Scientist: The target is a 2'-5' RNA ligase family protein from Balneolaceae, with this sequence: MIMNQLYFIALIPPEPLKDQIQDIKLEVKEKFGSSHSLNAPPHITLLSPFRMDEEQEDQLDSLLEVFAQGFEPFEVQLKNFSTFPPRVVFIDVMKSTELQNLQQKLEDTARSRSEMFAYNYHEREYHPHVALAFKDLSKSNFYKAWDAFKDREFEEQFTADQLYLLKHDGEQWKVINNYNLS

The starting minibinder is: MKIDIDEVIDAAENNPEKFRKNEKYFAKELKKYDKKAGEYLEIYIVDDSENSYYPLIDELYKLKKQ

Structure prediction before any mutation:
């Protein structure tokens, strides 16, 4: 079997917002024992993890460079905390026409290019978010975390002007390239 | 050896550390008994979001009832 590599595509908030979110992830680890979110930088997923033959990285770079040129930079608003019970606690991201369109077009591209993307997810309504705790959060710790976050206020925004390609190195997700919108 | 569907469900719902440590083993053994469920677990292993969890858990409960 050929060993494909693992990638995903995301927006990443700039500094200092990135550090602020990272500090929240560290709080989650300390108080609730969930550290899986620390395996990637703070991000808003656009295309969930997919497998691809590593030899196609140059072709993917070219595709994403052209794809990104089709979109103008836009504002992303982060507002308060929410959950996908009983597993995920996250910073909520306000939906916008620009974000919805970008995500849908990227997902359509991945599904239409099955020779490049092994992308096998069910079609579901896109709910943008910045995950803080997921996968290694026990059900009991989920409810404790949500009780701590449910009334906590958080409101920030940033300009999304780049797409980021991340690759898993066996331990962590690393940014391996970025692509300017327009 | 027969995989214990109840063990997989319990780990997925209640013990994420156990599930994470055993996920490759669970996927390998599950695929031997039900290709669809094993493939959903393989997707969940790579998915760092909730998108794949619910189809997986639904399929596991279907197997439990059979």
């Amino acid at each position: 079997m050929i060993m494909n590599q693992l990638y995903f595509i995301a927006l990443i908030p700039p500094e200092p917002l990135k550090d602020q979110i990272q500090d929240i992830k560290l709080e989650v680890k300390e108080k609730f024992g969930s550290s899986h979110s620390l395996n990637a930088p703070p991000h808003i997923t656009l295309l969930s993890p997919f497998r691809m033959d590593e030899e196609q990285e140059d072709q993917l770079d070219s595709l994403l460079e052209v794809f990104a040129q089709g979109f103008e930079p836009f504002e992303v608003q982060l507002k308060n905390f929410s959950t996908f019970p009983p597993r995920v606690v996250f910073i909520d991201v306000m939906k916008s026409t620009e974000l919805q369109n970008l995500q849908q077009k990227l997902e359509d591209t991945a599904r239409s290019r099955s020779e490049m993307f092994a992308y096998n997810y069910h079609e579901r309504e896109y709910h943008p978010h910045v995950a803080l705790a997921f996968k290694d959060l026990s059900k009991s710790n989920f409810y404790k975390a949500w009780d701590a976050f449910k009334d906590r206020e958080f409101e920030e925004q940033f300009t999304a002007d780049q797409l980021y390609l991340l690759k898993h190195d066996g331990e962590q997700w690393k940014v391996i390239n970025n692509y300017n919108l327009s | 050896m027969k995989i214990d569907i109840d063990e997989v469900i319990d780990a997925a719902e209640n013990n994420p550390e156990k599930f994470r440590k055993n996920e490759k083993y669970f996927a390998k053994e599950l695929k031997k008994y039900d290709k669809k469920a094993g493939e959903y677990l393989e997707i969940y292993i790579v998915d760092d979001s909730e998108n794949s969890y619910y189809p997986l858990i639904d399929e596991l409960y279907k197997l439990k009832k059979q």

The structures and binding effects here are computed rather than measured, so they could be mistaken.

Scientist: Is binding predicted to be tighter or looser after changing the binder's Pro16 to Leu?

Colleague: Looser, by prediction. Pro16, in the second helix, rests against the target's loop residues Leu137 and Ser138. The mutant has no reliable pose, so I can only suggest that this spot suits proline's compact, rigid ring. The starting sequence remains the working design.

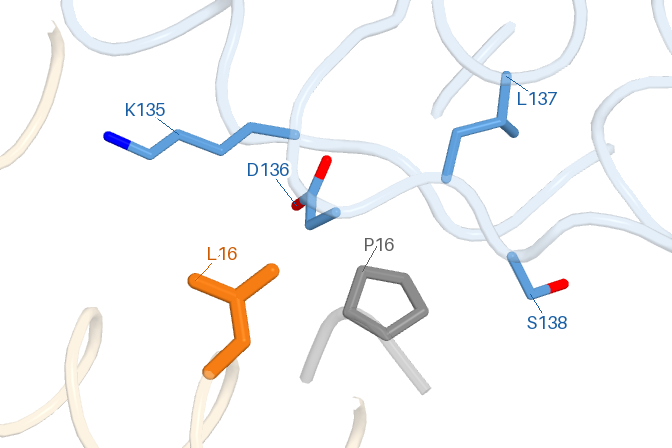
Pro16 to Leu, laid onto the earlier pose near target residues Lys135 to Ser138, with the old side chain gray, the new one orange and the target's residues blue. In every panel, a dashed line is a polar contact in that particular model; the description keeps to bonds found in a majority of the models.

Scientist: Does Tyr44 to Leu, in the binder's third helix, weaken the modelled hold?

Colleague: No, the modelled hold is about the same. Tyrosine hydrogen-bonds to target Arg87 and lies against Lys135. Leucine gives those up and meets target Phe134, keeping the backbone hydrogen bond to Lys135. Elsewhere, binder Glu23 gains a salt bridge to that lysine. The changes may balance out, and Tyr44 stays.

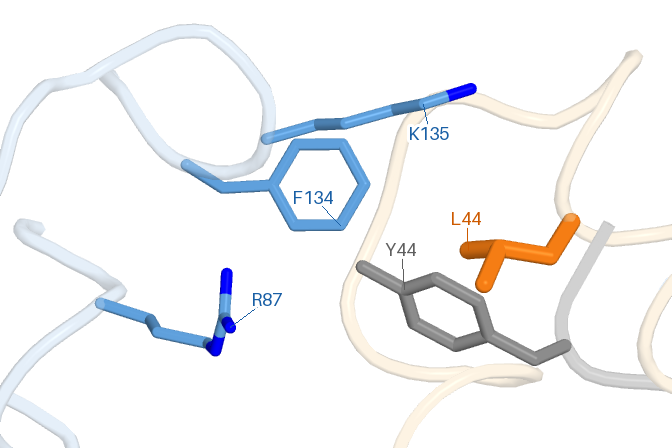
Tyr44 to Leu, with target Arg87, Phe134 and Lys135.

Scientist: For Asn51 to Lys in the binder's fourth helix, which way does predicted binding move?

Colleague: Neither way, really. Asparagine only grazes target Ser48 and Tyr121, while the longer lysine lies against both and forms a salt bridge with target Glu107. Binder Val46 loses contact with target Leu6, though, which may offset the gain. The replacement isn't kept.

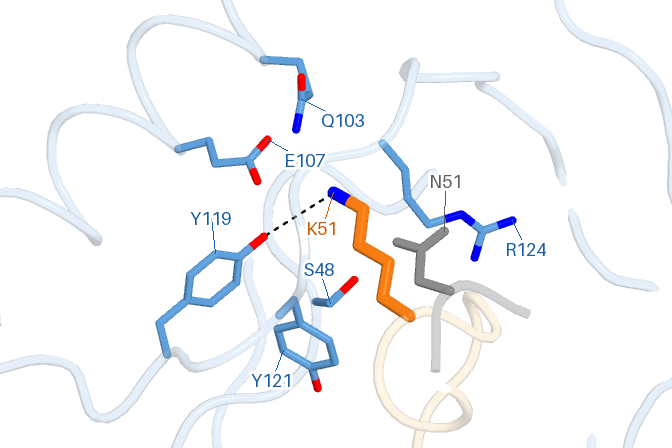
Asn51 to Lys, with target residues including Ser48, Glu107 and Tyr121.

Scientist: Does a binder carrying both Glu50 to Met and Tyr53 to Ser lose predicted affinity?

Colleague: Yes, predicted affinity drops. In the fourth helix, Glu50 contacts target Phe84 and Val88, and Tyr53 leans on target Arg87. Serine offers far less surface than tyrosine, but the mutant's placement is uncertain and I can't separate the two replacements. Both are dropped.

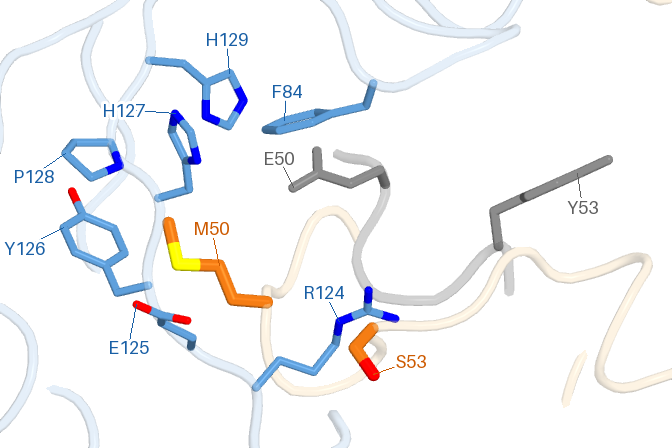
Glu50 to Met and Tyr53 to Ser, laid onto the earlier pose near target Phe84 and Arg124 to His129.

Scientist: Tighter or looser after Ile43 to Lys in the binder?

Colleague: Looser, in the prediction. Ile43, in the third helix, sits against the ring of target Tyr121. A charged, flexible lysine may be a poor substitute at this hydrophobic contact, although there is no trustworthy pose to confirm that. Ile43 stays.

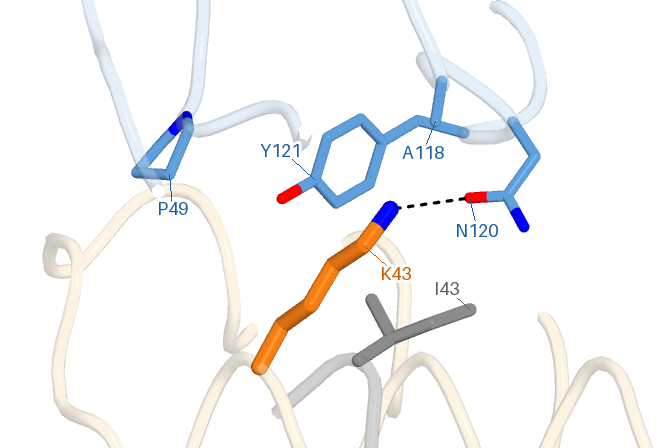
Ile43 to Lys, with target Pro49, Ala118, Asn120 and Tyr121.

Scientist: Does Glu13 to Tyr, in the binder's first helix, reduce the expected hold?

Colleague: No, the expected hold is roughly unchanged, though the mutant's pose is doubtful. Glu13 has no consistent contact with the target, so there may be little to lose. The working design keeps the glutamate.

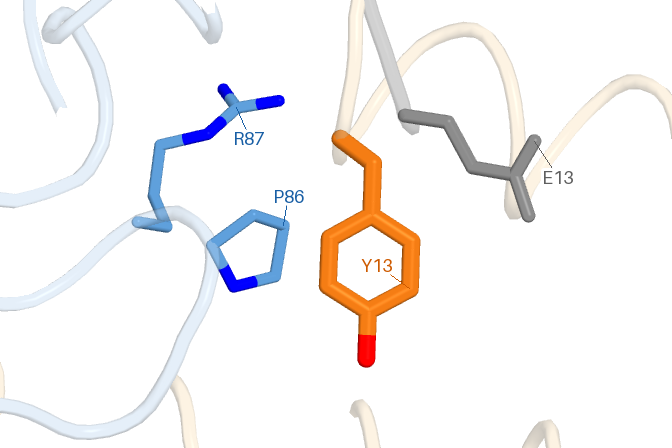
Glu13 to Tyr, with target Pro86 and Arg87.

Scientist: In which direction does Val46 to Ala, in the binder's third helix, move computed binding?

Colleague: Upward: computed binding improves. Valine touches target Leu6, whereas alanine nestles against target His168 and hydrogen-bonds through its backbone to Trp173. The smaller side chain probably lets the main chain approach these strand residues. Binder Tyr44 also gains contact with target Phe134, while binder Asp48 loses it and Pro55 leaves target His122. This mutant becomes the working design.

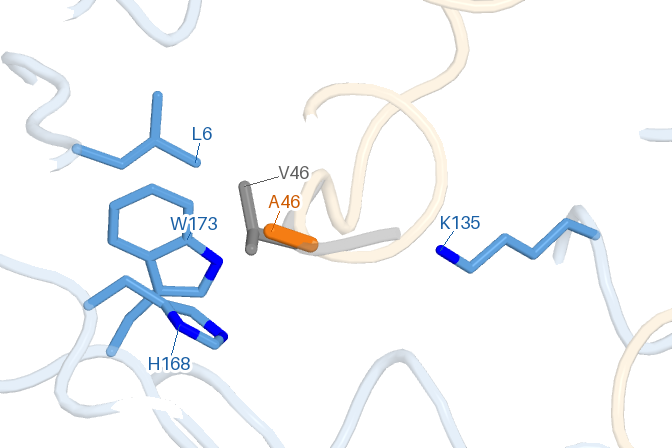
Val46 to Ala, with the old binder laid onto the new pose beside target Leu6, Lys135, His168 and Trp173.

Scientist: Does the binder lose predicted affinity with Asp47 to Ser?

Colleague: No, it gains predicted affinity. This loop residue keeps its contact with target Pro49 and its backbone hydrogen bond to Lys135, and adds another backbone bond to His36. Binder Ser49 and Asn51 also gain hydrogen bonds to target Ser48 and Arg124, respectively. A small, neutral side chain may help the loop settle. Ser47 joins Ala46 in the working design.

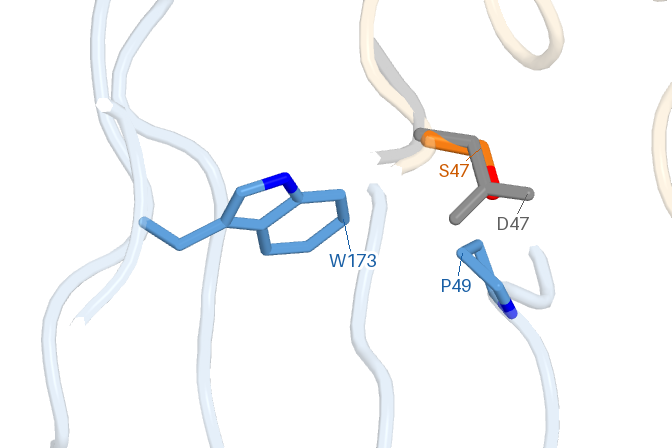
Asp47 to Ser, with target Pro49 and Trp173.

Scientist: Tighter or looser with Ala12 to Gln in the binder's first helix?

Colleague: Much looser, by prediction. Either residue makes a backbone hydrogen bond to target Arg87. Elsewhere, binder Asn51 loses its bond to target Arg124, and binder Pro16 gains contact with target Ser138. Those shifts don't readily explain so large a drop. Ala12 is retained.

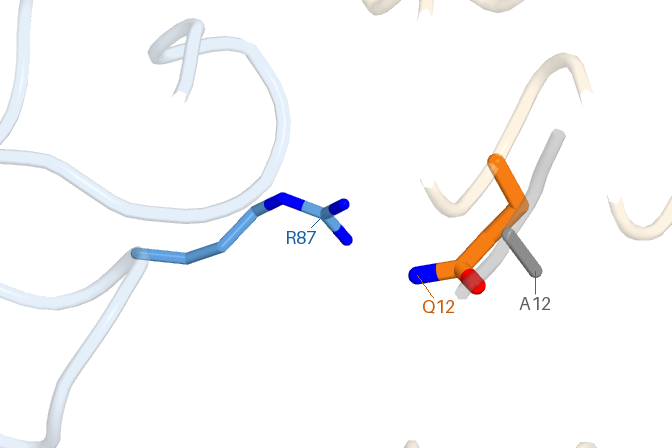
Ala12 to Gln, with target Arg87.

Scientist: Does Tyr44 to Lys weaken the binder's modelled grip?

Colleague: Yes, the modelled grip is far weaker. In the working design, tyrosine lies against target Phe134 and Lys135, with a backbone bond to the latter. The mutant can't be placed reliably, but a positive charge beside Lys135 and the loss of hydrophobic surface could both hurt. It isn't kept.

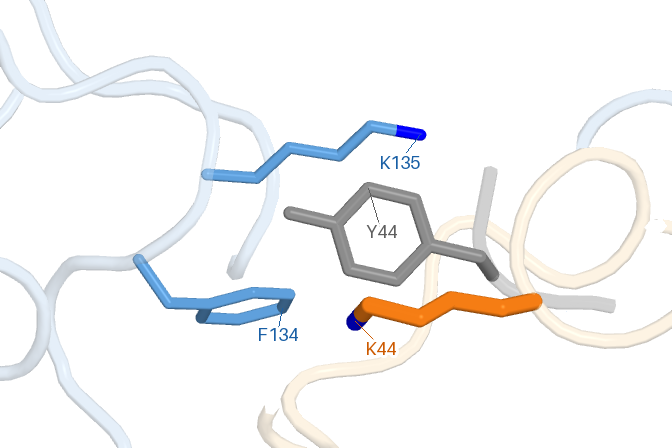
Tyr44 to Lys, with target Phe134 and Lys135.

Scientist: And with the opposite charge, Tyr44 to Glu, which way does predicted binding go?

Colleague: Steeply downward in the prediction, again with no dependable pose. Glutamate might have paired with target Lys135, yet both charges fare badly, while leucine was tolerated in the starting sequence. I infer that this position needs hydrophobic surface against target Phe134 and the lysine's carbon chain. Tyr44 stays.

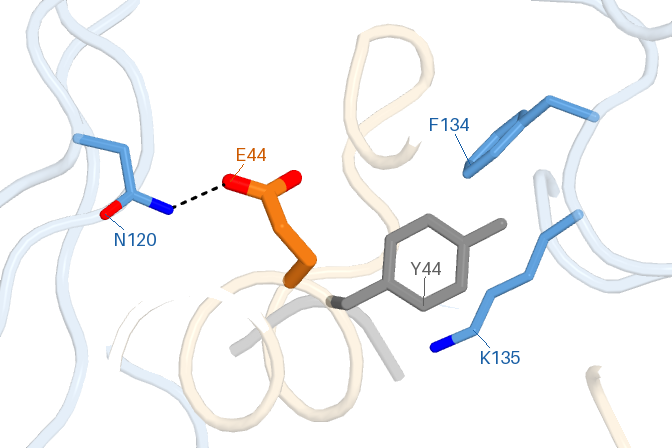
Tyr44 to Glu, with target Asn120, Phe134 and Lys135.

Scientist: Is predicted affinity lost when the binder takes Ile43 to Tyr together with Glu50 to Trp?

Colleague: Yes, a great deal of predicted affinity is lost. Ile43 now contacts target Leu6, while Glu50 touches target Phe84 and Phe134 and forms a salt bridge with Arg124. The larger rings may crowd these sites, but the pose is unresolved and either replacement could be responsible. Neither is kept.

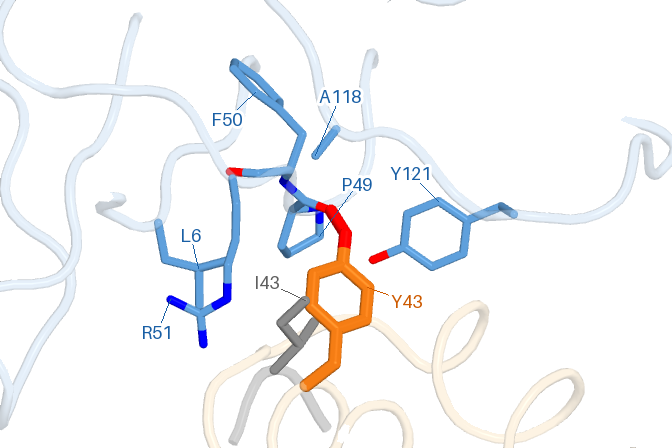
Ile43 to Tyr from the double mutant, with target residues including Leu6, Pro49, Phe50 and Tyr121.

Scientist: Tighter or looser after the binder's Ala46 to Arg?

Colleague: Looser, as computed. Arginine keeps alanine's backbone bond to target Trp173 and its contact with His168, and even adds a hydrogen bond to His168 and contact with Leu6. But it no longer rests against Trp173, and it brings a positive charge close to target Arg51. Repulsion and bulk probably outweigh the additions, so Ala46 remains.

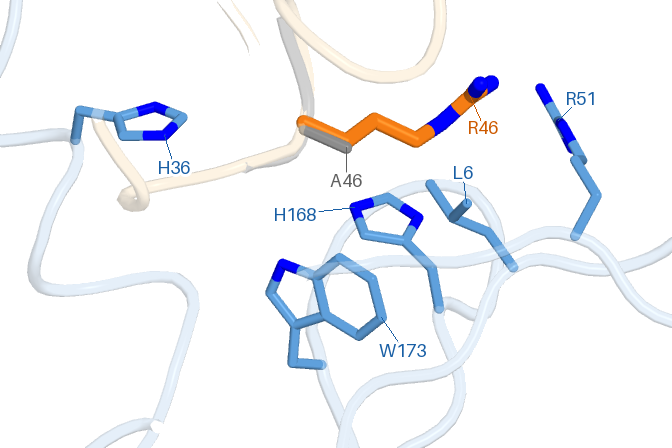
Ala46 to Arg, with target Leu6, His36, Arg51, His168 and Trp173.

Scientist: Does Glu42 to Gln, in the binder's third helix, reduce the predicted hold?

Colleague: Yes, the predicted hold is reduced. Glutamate forms a salt bridge with target Arg51, which the similarly sized but neutral glutamine only brushes. That suggests the charge matters. Other contacts shift too: binder Ser47 loses target His36 and Pro49, which pass to binder Asp48 and Ile43, respectively. Glu42 stays.

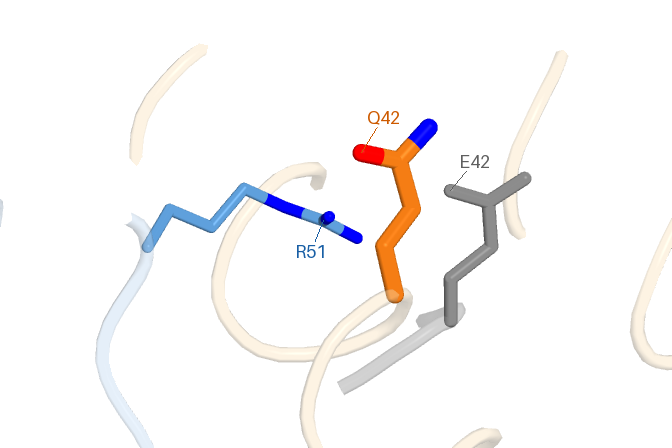
Glu42 to Gln, with target Arg51.

Scientist: For the binder's Glu50 to Ile, what is the direction of any computed change?

Colleague: Upward: computed binding strengthens. Isoleucine gives up the salt bridge to target Arg124, but keeps Phe84 and Phe134 and adds Val88 and Arg87. This largely hydrophobic patch seems to suit a compact, branched side chain. The earlier methionine and tryptophan came with other replacements, so they say little about this site alone. Binder Asp48 also gains a hydrogen bond to target Ser37, while binder Asn51 loses its bond to Arg124. Ile50 enters the working design.

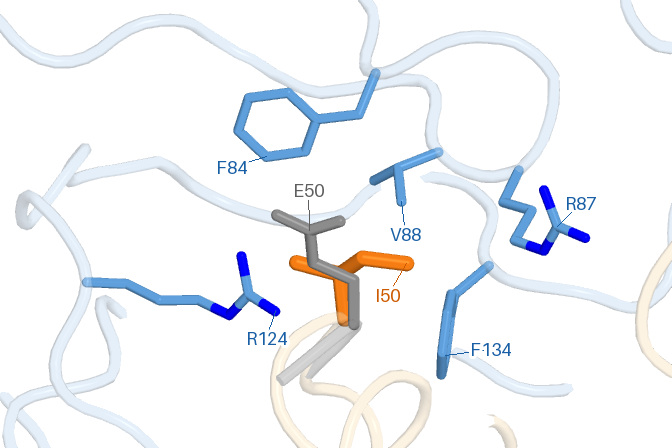
Glu50 to Ile, with target Phe84, Arg87, Val88, Arg124 and Phe134.

Scientist: Does the binder lose expected affinity with Pro16 to Ala?

Colleague: Yes, expected affinity falls. Proline contacts target Asp136 and Leu137, and alanine reaches only Asp136. Binder Asp48 also leaves target Ser37, and the backbone bond to target His36 passes from binder Ser47 to Ile45. Losing the ring may cost both contact and rigidity. Pro16 is retained.

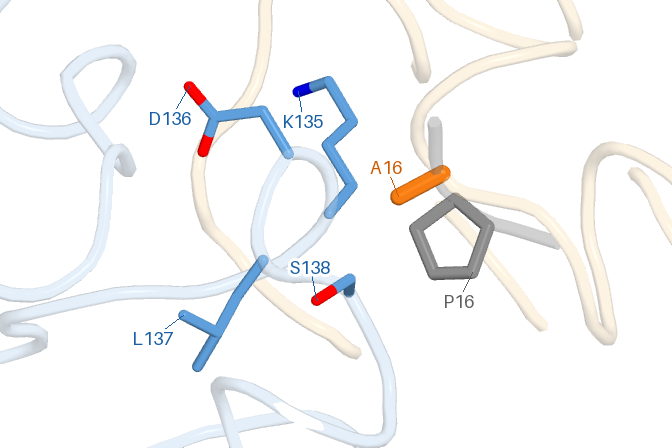
Pro16 to Ala, with target Lys135, Asp136, Leu137 and Ser138.

Scientist: Tighter or looser with Pro16 to Leu, this time in the current working design?

Colleague: Looser again, by prediction. Leucine makes no lasting contact where proline met target Asp136 and Leu137. Binder Asn14 and Asn15 pick up contacts along that target loop, but binder Asp48 loses target Ser37. Since smaller and larger side chains both do worse, proline's shape probably matters, and it stays.

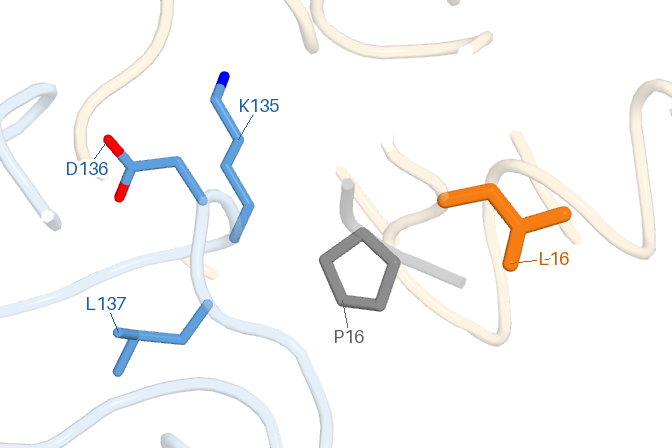
Pro16 to Leu, with target Lys135, Asp136 and Leu137.

Scientist: Do Ser49 to Asp and Tyr53 to Trp together weaken the binder's modelled hold?

Colleague: No, the modelled hold becomes firmer. In the loop, Asp49 keeps serine's hydrogen bond to target Ser48 and adds close contact with Ser48 and Pro49. Trp53 still lies against target Arg87, though without tyrosine's hydrogen bond; a broad aromatic ring generally suits arginine. Binder Asp48 trades its bond to target Ser37 for one to His43 and regains Phe134, while binder Ser47 loses target Pro49. Neither replacement can take the credit alone, and both are carried forward.

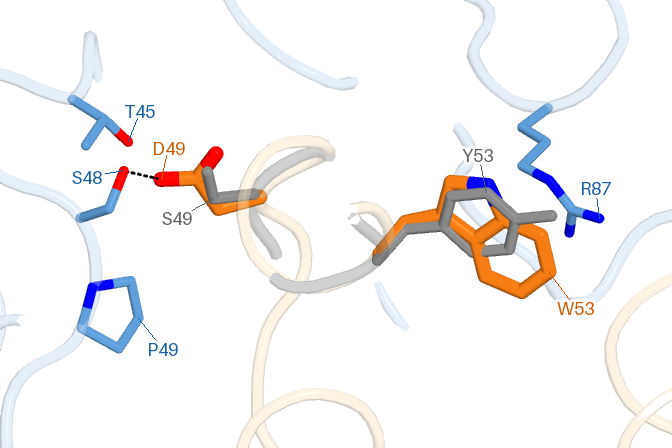
Ser49 to Asp and Tyr53 to Trp, with target Thr45, Ser48, Pro49 and Arg87.

Scientist: Which design comes out best overall?

Colleague: That last mutant, which combines Val46 to Ala, Asp47 to Ser, Ser49 to Asp, Glu50 to Ile and Tyr53 to Trp. It is predicted to bind far better than the start, with a confidently modelled interface. Its sequence is: MKIDIDEVIDAAENNPEKFRKNEKYFAKELKKYDKKAGEYLEIYIASDDINSWYPLIDELYKLKKQ

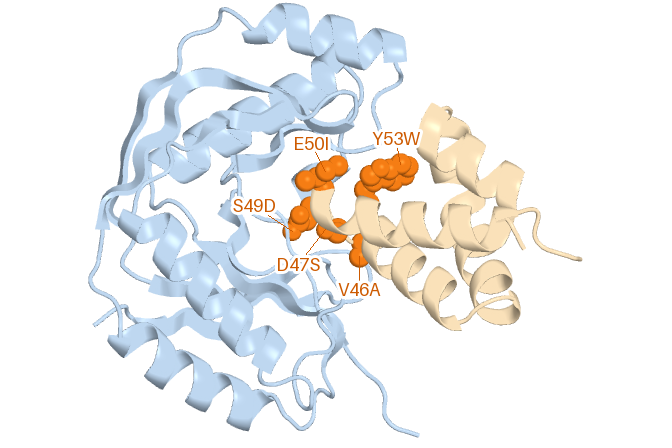
The whole final complex, with the target pale blue, the binder pale orange and the side chains that differ from the start as orange spheres.

Scientist: So what does this target want from a binder?

Colleague: The predictions favor an interface carried mainly by binder positions 42 to 55. They favor a negative charge at 42 for target Arg51, and hydrophobic side chains at 43 by target Leu6 and at 44 by Phe134 and Lys135. Small residues suit 46 and 47, where the backbone bonds to target Trp173, His36 and Lys135. Isoleucine at 50 fits the patch of target Phe84, Val88 and Phe134. Aspartate at 49, by target Ser48, and tryptophan at 53, by Arg87, are supported only as a pair. Outside that stretch, they favor keeping the binder's Ala12 and Pro16.

They argue against either charge at binder position 44, lysine at 43, arginine at 46, glutamine at 12 or 42, and alanine or leucine at 16. Added contacts alone are no guarantee: in these predictions, a side chain's size and charge also have to suit its neighbours.